Changes to a minibinder against a Phlebiopsis gigantea CENP-V/GFA domain-containing protein

Target sequence: MASTQDPETKTYAGGCHCGRFRFTYPHAPFDDGQHDVCSCNCSICSKQGILWIYVPEDRFGFTRGGFDKLTSYNFNKKVISHYFCSTCGVACACIAGPMNVVAVNVRTLEGVELGNLKLKPFDGKSLP

Starting binder, 64 residues: QSEEERKELQENAEIYHIRQFIYEGYALFATKKERKKFLKKMLELFGDYEEELRKELEELLKKA

Folding the sequences together gives this model.
């Protein structure tokens, strides 16, 4: 059983609009201005208006559906999978192969105060 | 928008996402052991994608 009992951990629930995909993500509150939320301005993210939070794979879980049922979009060398619901069009998550990290679309998470997010632009020129 | 411009936009978006995953993933792990495991996986997945990226990953692994 995943533990959500840490005093500062909340379980965010989210999913697509039509309800065919639901998932949870336990995290410290990230809409209180204390956590960076990735704002990517590349050509696909700018068209979607999407915001990413990156989570360890073992802390992200579907309660309905799964990656095998989501529709993936891949381009160029196809090493990145952008997952969306083919019924309602909502972009849910992004994965780079069998990684232990999942990028979750913040806009799919319920109860998030978007106006309180600390946005961190990504410049992409060098690694840390 | 020409076909060549569209392909270039896709190439740029893909490498930006790869770098974002590496950058953000590296920050998720607190221990040297976890970071080394993560970087070795990134080198396995993306080490042949681009020479500059491979060199950056190798340098990060050496520092971890």
């Amino acid at each position: 059983m995943a533990s959500t009992q840490d005093p500062e951990t909340k379980t965010y629930a989210g999913g697509c609009h039509c309800g065919r995909f639901r998932f949870t993500y336990p995290h410290a509150p990230f809409d209180d201005g204390q956590h960076d939320v990735c704002s990517c301005n590349c050509s696909i993210c700018s068209k979607q208006g999407i915001l990413w939070i990156y989570v360890p794979e073992d802390r992200f879980g579907f309660t309905r559906g799964g990656f095998d049922k989501l529709t993936s979009y891949n381009f160029n060398k196809k090493v990145i999978s952008h997952y969306f619901c083919s019924t309602c069009g909502v972009a849910c998550a992004c994965i780079a192969g069998p990684m232990n990290v999942v990028a979750v679309n913040v806009r799919t998470l319920e109860g998030v105060e978007l106006g309180n997010l600390k946005l961190k632009p990504f410049d992409g020129k060098s690694l840390p | 928008q020409s076909e060549e411009e569209r392909k270039e936009l896709q190439e740029n978006a893909e490498i930006y996402h790869i770098r974002q995953f590496i950058y953000e993933g590296y920050a998720l792990f607190a221990t040297k052991k976890e970071r080394k495991k993560f970087l070795k996986k990134m080198l396995e997945l993306f080490g042949d994608y681009e020479e500059e990226l491979r060199k950056e990953l190798e340098e990060l692994l050496k520092k971890a």

The site on this CENP-V/GFA protein includes a largely nonpolar patch (Y54, I80, C94 to A96, M99, V101, A103), a cysteine cluster (C38, C40, C42), a loop from F75 to V79, and a tail from F122 to P128. The binder's first helix contacts all these regions, its second reaches the loop and patch, and its third meets the tail.

All structures and shifts in binding described here are computed, and none has been checked by measurement. Each candidate is made from the best design so far, and every change is in the binder.

1. R19M/I22Y/L57N changes binder residues that all rest against target L127, with R19 also reaching target F122. Predicted affinity for this variant goes down sharply, and the starting design stays. The model cannot place the binder reliably, so the new contacts are unknown. A disturbed hold on the target's tail is a plausible cause.

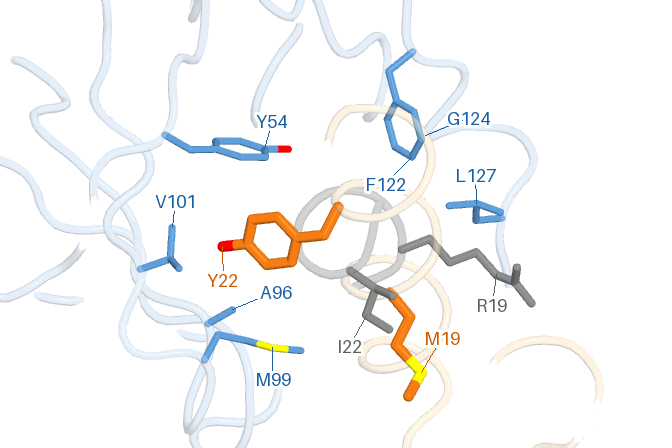
I22Y and R19M near target M99, F122 and L127, with old side chains gray, new ones orange and target residues blue. Throughout, dashed lines are the polar contacts of just the one model drawn; a bond that most other predictions lack is treated as absent in the text.

2. Q10T/R19W/F21T/L28F alters the first helix. Q10 touches target F75, R19 meets the tail, F21 sits in the nonpolar patch, and L28 lies against target Y54 to P56 and V101. Our model estimates that the set greatly diminishes binding, and it is dropped. No dependable complex emerges. Threonine is probably too small and polar to replace the F21 ring, though the other changes may contribute.

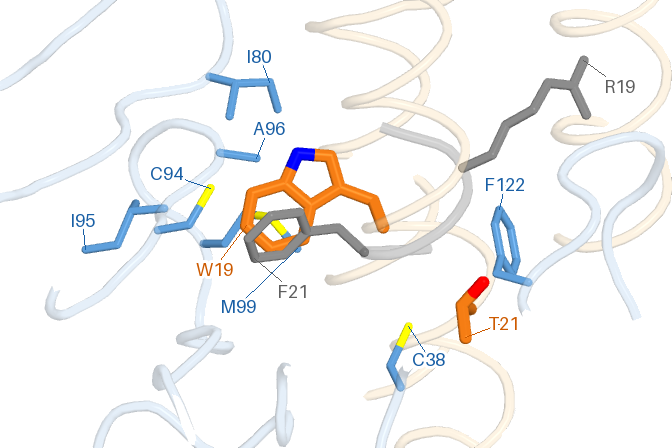
F21T and R19W laid onto the earlier design's pose, with target I80, C94, M99 and F122.

3. L9I/E11M/F21A/I22T again replaces the ring in the patch, along with residues that graze target S43 (L9) and contact target N76 (E11) and L127 (I22). With these changes, predicted binding suffers badly, so none is kept. The binder's placement is uncertain, but alanine would likely leave the ring's space empty.

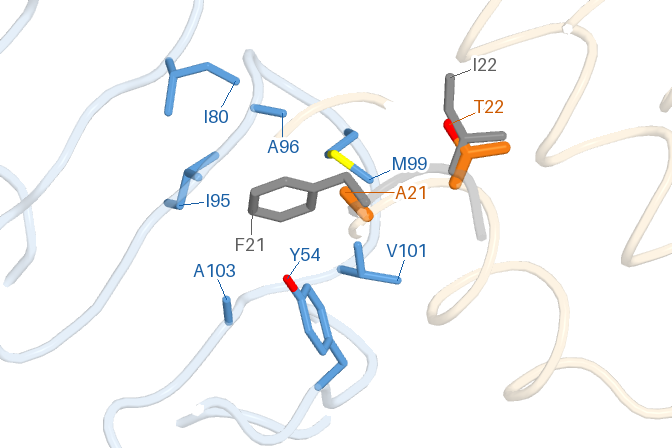
F21A and I22T with target Y54, I80, M99 and V101.

4. E14I/E24N/Y49A mainly concerns the target loop. Binder E14 hydrogen-bonds to target N76 and the backbone of K77 to V79, Y49 bonds to target N76 and K77, and E24 touches target Y54. Predicted affinity falls steeply, and the candidate is set aside. There is no trustworthy structure to inspect, but isoleucine and alanine lack hydrogen-bonding side chains, which may release the loop.

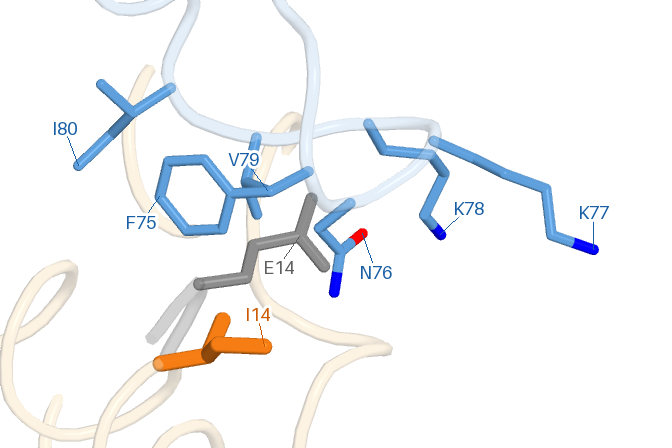
E14I beside target residues F75 to I80.

5. A13L/Y23V/K41I changes A13, tucked against target C42 and F75; Y23, lying on target F122, L127 and P128; and K41, just reaching target P98. The model estimates much weaker binding, leaving the starting design in place. It finds no convincing arrangement of the chains. Leucine may crowd a space suited to alanine, while valine would cover less of the tail.

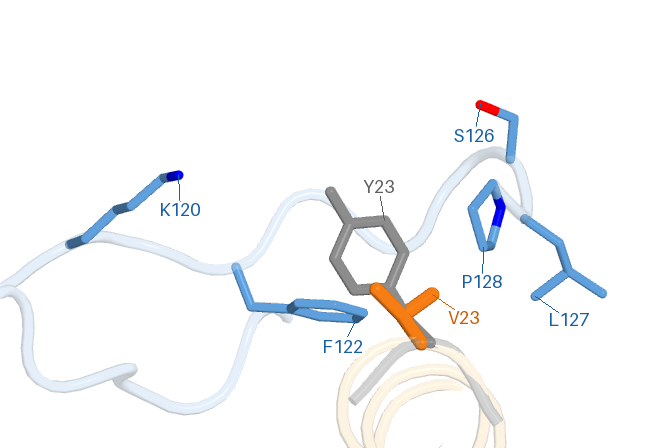
Y23V with target F122, L127 and P128.

6. F21L/E24A/L28R/F38Y changes residues in and around the patch, including F38, which contacts target M99 and V101. Modelled binding suffers, and the set is not kept. L21 retains only target Y54 and M99, R28 only target P56, and Y38 hardly reaches the patch, while A24 still meets target Y54. Binder Q20 also loses its hydrogen bond to that tyrosine. Thinner nonpolar coverage is the likely cost.

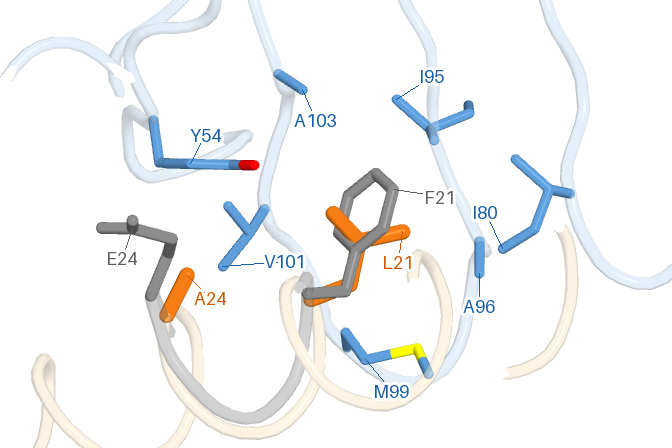
F21L and E24A with target Y54, I80, M99 and V101.

7. L9E/F29Y/F38Y/Y49F changes L9 near target S43, F29 against target V101, F38 at the patch and Y49 at the loop. Predicted affinity stays about the same, and the starting design remains. E9 now rests against target S43, Y29 makes only glancing contact, and Y38 keeps its partners. F49 loses the hydrogen bonds but still lies against target K77 and V79, suggesting those bonds are dispensable unless the other changes compensate.

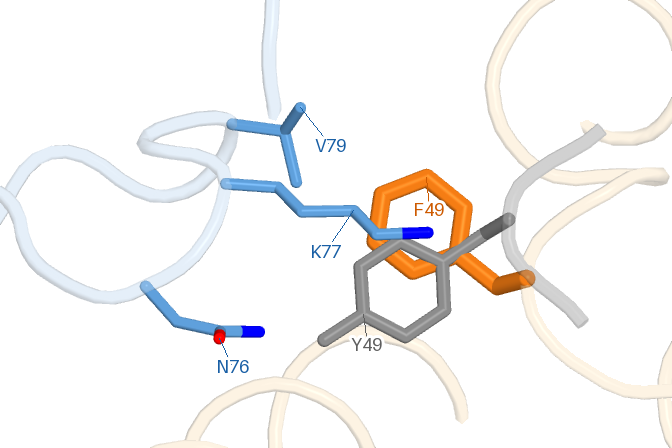
Y49F with target N76, K77 and V79.

8. Q10V/K41R/L60M changes Q10 against target F75, K41 near target P98, and L60 against target L127. Our model estimates that this diminishes binding, and it is dropped. V10 keeps its partner and R41 bonds to the target P98 backbone. However, M60 has no stable contact, binder I22 leaves target L127, and binder Y23 and Y26 leave target P128. These losses may outweigh the gains, which include new tail contacts from binder Y16.

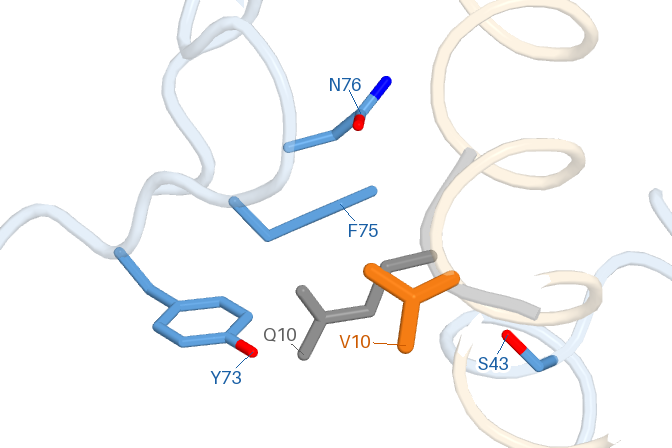
Q10V with target S43, Y73, F75 and N76.

9. A13G/E14K/M42F changes the alanine beside target C42 and F75, the glutamate at the loop, and a methionine touching target M99. Computed binding suffers heavily, so nothing carries forward. The complex is too uncertain to read. Lysine is probably a poor partner for backbone NH groups beside target K77 and K78, and glycine may loosen the helix.

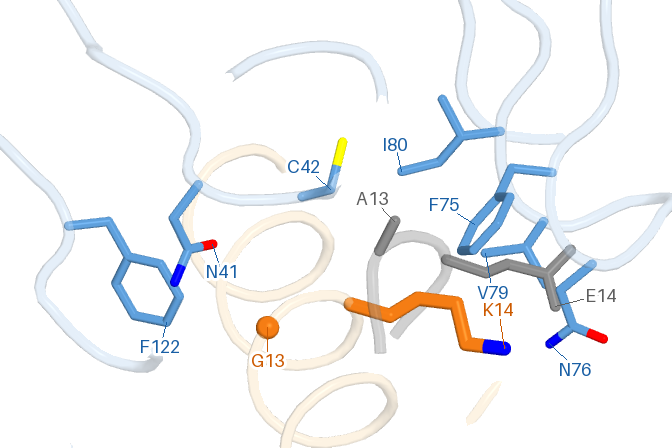
E14K and A13G with target C42, F75, N76 and V79.

10. E11K/A13I/I22V/L28V changes residues touching, in order, target N76, the C42 and F75 pair, L127, and the edge of the patch. Predicted affinity goes far down, and the starting design stays. K11 only brushes target N76, I13 loses target C42, V22 leaves the tail, and V28 loses target V55 and V101. The damage appears spread along the helix.

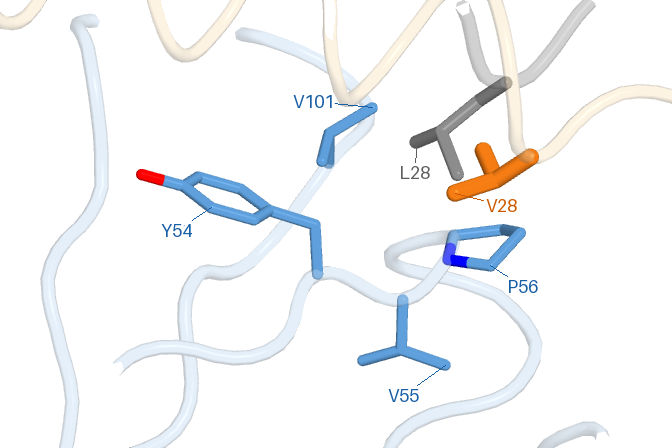
L28V with target Y54, V55, P56 and V101.

11. E11Q/Y16M/Q20M changes E11 against target N76, Y16 against target C42, and Q20, which contacts target C38, C40 and F122 and hydrogen-bonds to target Y54. The model estimates that this boosts binding, making it the best design so far. Q11 keeps its partner, M16 adds target F122, and M20 keeps the packing without the hydrogen bond. Binder K41 gains a bond to the target P98 backbone, while the third helix loses some tail contact. Flexible, nonpolar methionines plausibly suit the cysteines and the neighboring ring, though no change is tested alone.

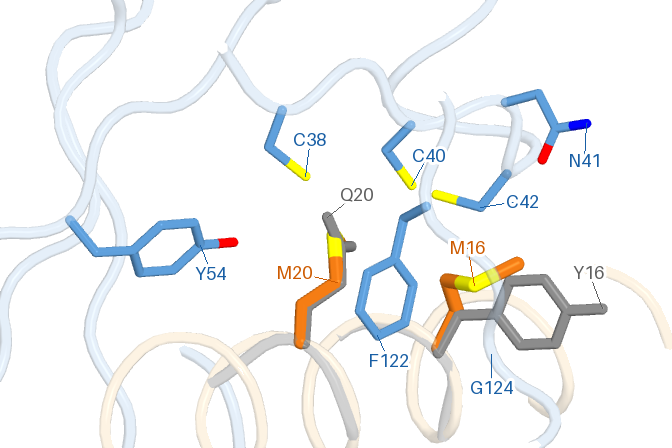
Q20M and Y16M with target C38, C40, C42, Y54 and F122.

12. L9V/F29W/L45A changes L9, which now touches target S43 and bonds to it through its own backbone; F29, against target V101; and L45, loosely near target A96, P98 and M99. Predicted binding is essentially unaffected, so candidate 11 remains the base. W29 shifts to target P56 and N100, while V9 and A45 make only faint contact. These peripheral positions seem tolerant.

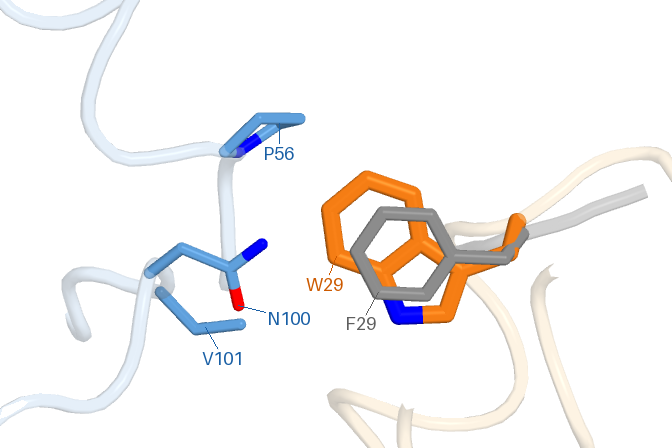
F29W with target P56, N100 and V101.

13. E14S/E24L/F38Y changes the glutamate bonded to the loop, E24 against target Y54, and F38 against target V101. Predicted affinity drops sharply, and the set is discarded. No reliable binding geometry is found. Since F38Y is tolerated in candidate 7, suspicion falls on the glutamate replacements, with serine probably too short to make the bonds of E14.

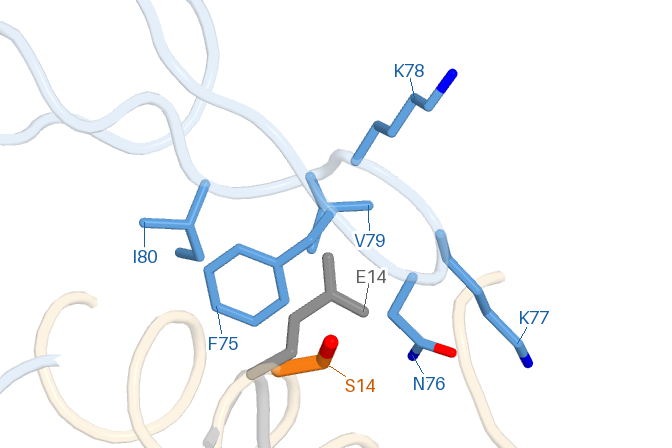
E14S laid onto the earlier design's pose, with target F75 to I80.

14. L9H/H17Y/G25I/L60F changes L9 at target S43, H17 against target W52, I80 and H82, G25 close to target V101, and L60 at target P128. Our model estimates greatly diminished binding, and candidate 11 stays. The new contacts cannot be assigned with confidence. Extra bulk at positions 17 and 25 may keep the first helix from seating.

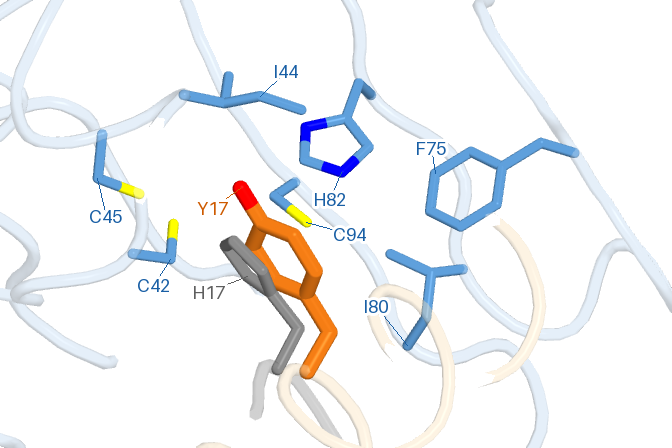
H17Y with target C42, F75, I80 and H82.

15. M16S/F21Y/L45G/F46Y changes M16 against target C42 and F122, F21 in the patch, L45 at its rim, and F46 against target V79, I80 and A96. Here modelled binding suffers, and the changes are dropped. Both tyrosines form hydrogen bonds to the target backbone, but Y21 loses target Y54, I80, C94 and A103. S16 only skims the surface, and G45 has no lasting contact. The new bonds apparently do not repay the lost packing.

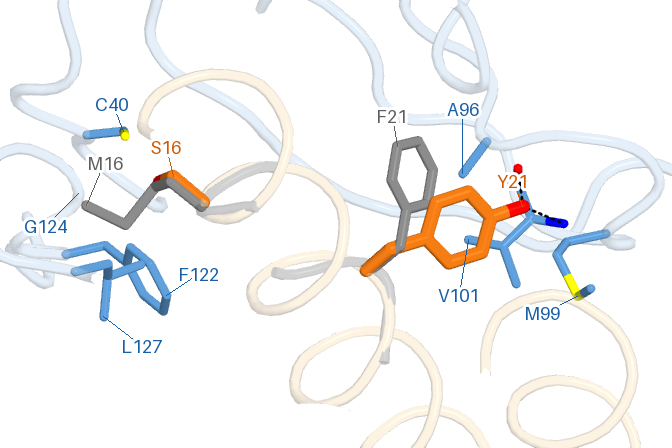
F21Y and M16S with target C40, A96, M99, V101 and F122.

16. Q10N/E14F/R19E/Y23H changes Q10 and E14 at the loop, and R19 and Y23 at the tail, where R19 now also bonds to the target G124 backbone. Predicted affinity goes down by a wide margin, leaving candidate 11 in place. F14 touches the loop without hydrogen bonds, N10 nearly loses target F75, and E19 and H23 keep only target F122. Weakening both regions together probably explains the fall.

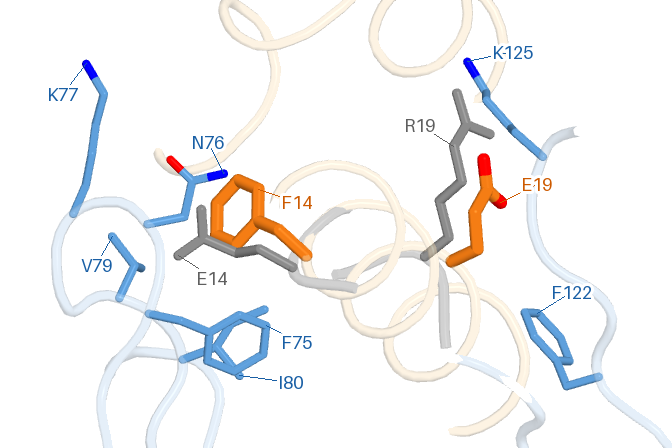
E14F and R19E with target F75, N76, I80 and F122.

17. H17L/I18L/F29L/K37R changes H17 against target W52, I80 and H82, I18 against target V79 and I80, F29 against target V101, and K37, which has no regular partner. The model estimates that this boosts binding, and all four changes are kept. L17 contacts target C42 and I80, L18 touches only lightly, and L29 and R37 make no stable contact. Binder E14, M20 and F38 gain target F75, Y54 and M99, respectively. Leucine at 17 may let the helix settle better, but the contacts do not single out a cause.

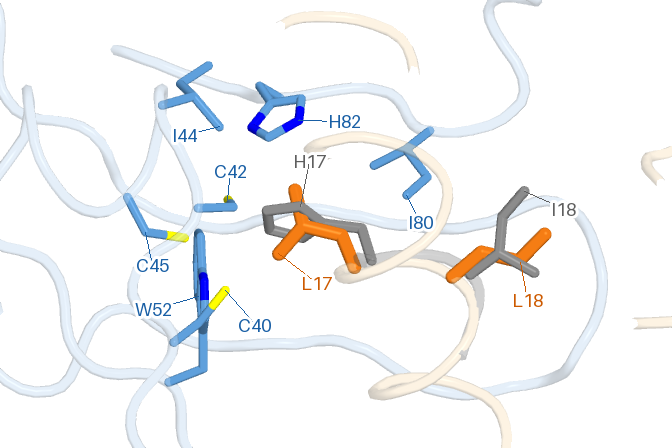
H17L and I18L with target C42, W52, I80 and H82.

Candidate 17 is the best design overall and is predicted to bind far better than the start. It carries E11Q/Y16M/H17L/I18L/Q20M/F29L/K37R.

Final sequence: QSEEERKELQQNAEIMLLRMFIYEGYALLATKKERKRFLKKMLELFGDYEEELRKELEELLKKA

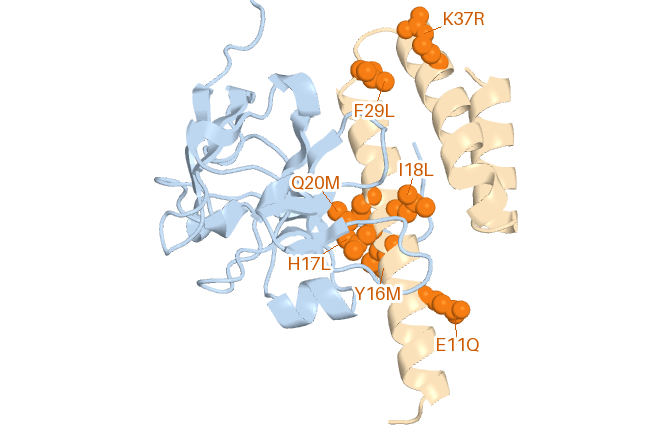
The whole final complex, with the target pale blue, the binder pale orange and side chains that differ from the start as orange spheres.

The predictions favor a binder whose first helix carries most of the interface, though changes always come in groups and each position's role is inferred. They favor phenylalanine at binder position 21 to fill the nonpolar patch, and glutamate at 14 to hydrogen-bond with target N76 and the K77 to V79 backbone. Around the target's cysteines they prefer alanine at binder position 13 and medium-sized nonpolar side chains nearby: methionine at 16 and 20, and leucine at 17. Binder E24 and L28 cover the edge of the patch at target Y54, while binder R19, I22, Y23 and L60 offer long or nonpolar side chains to the tail. Binder positions 29, 38 and 49 appear to accept similar residues.

The predictions disfavor shrinking the ring at 21 or adding a hydroxyl to it, replacing E14, changing the size of A13, adding bulk at 17 and 25, and giving up contact with the tail. They also give no support to trading nonpolar packing for extra hydrogen bonds.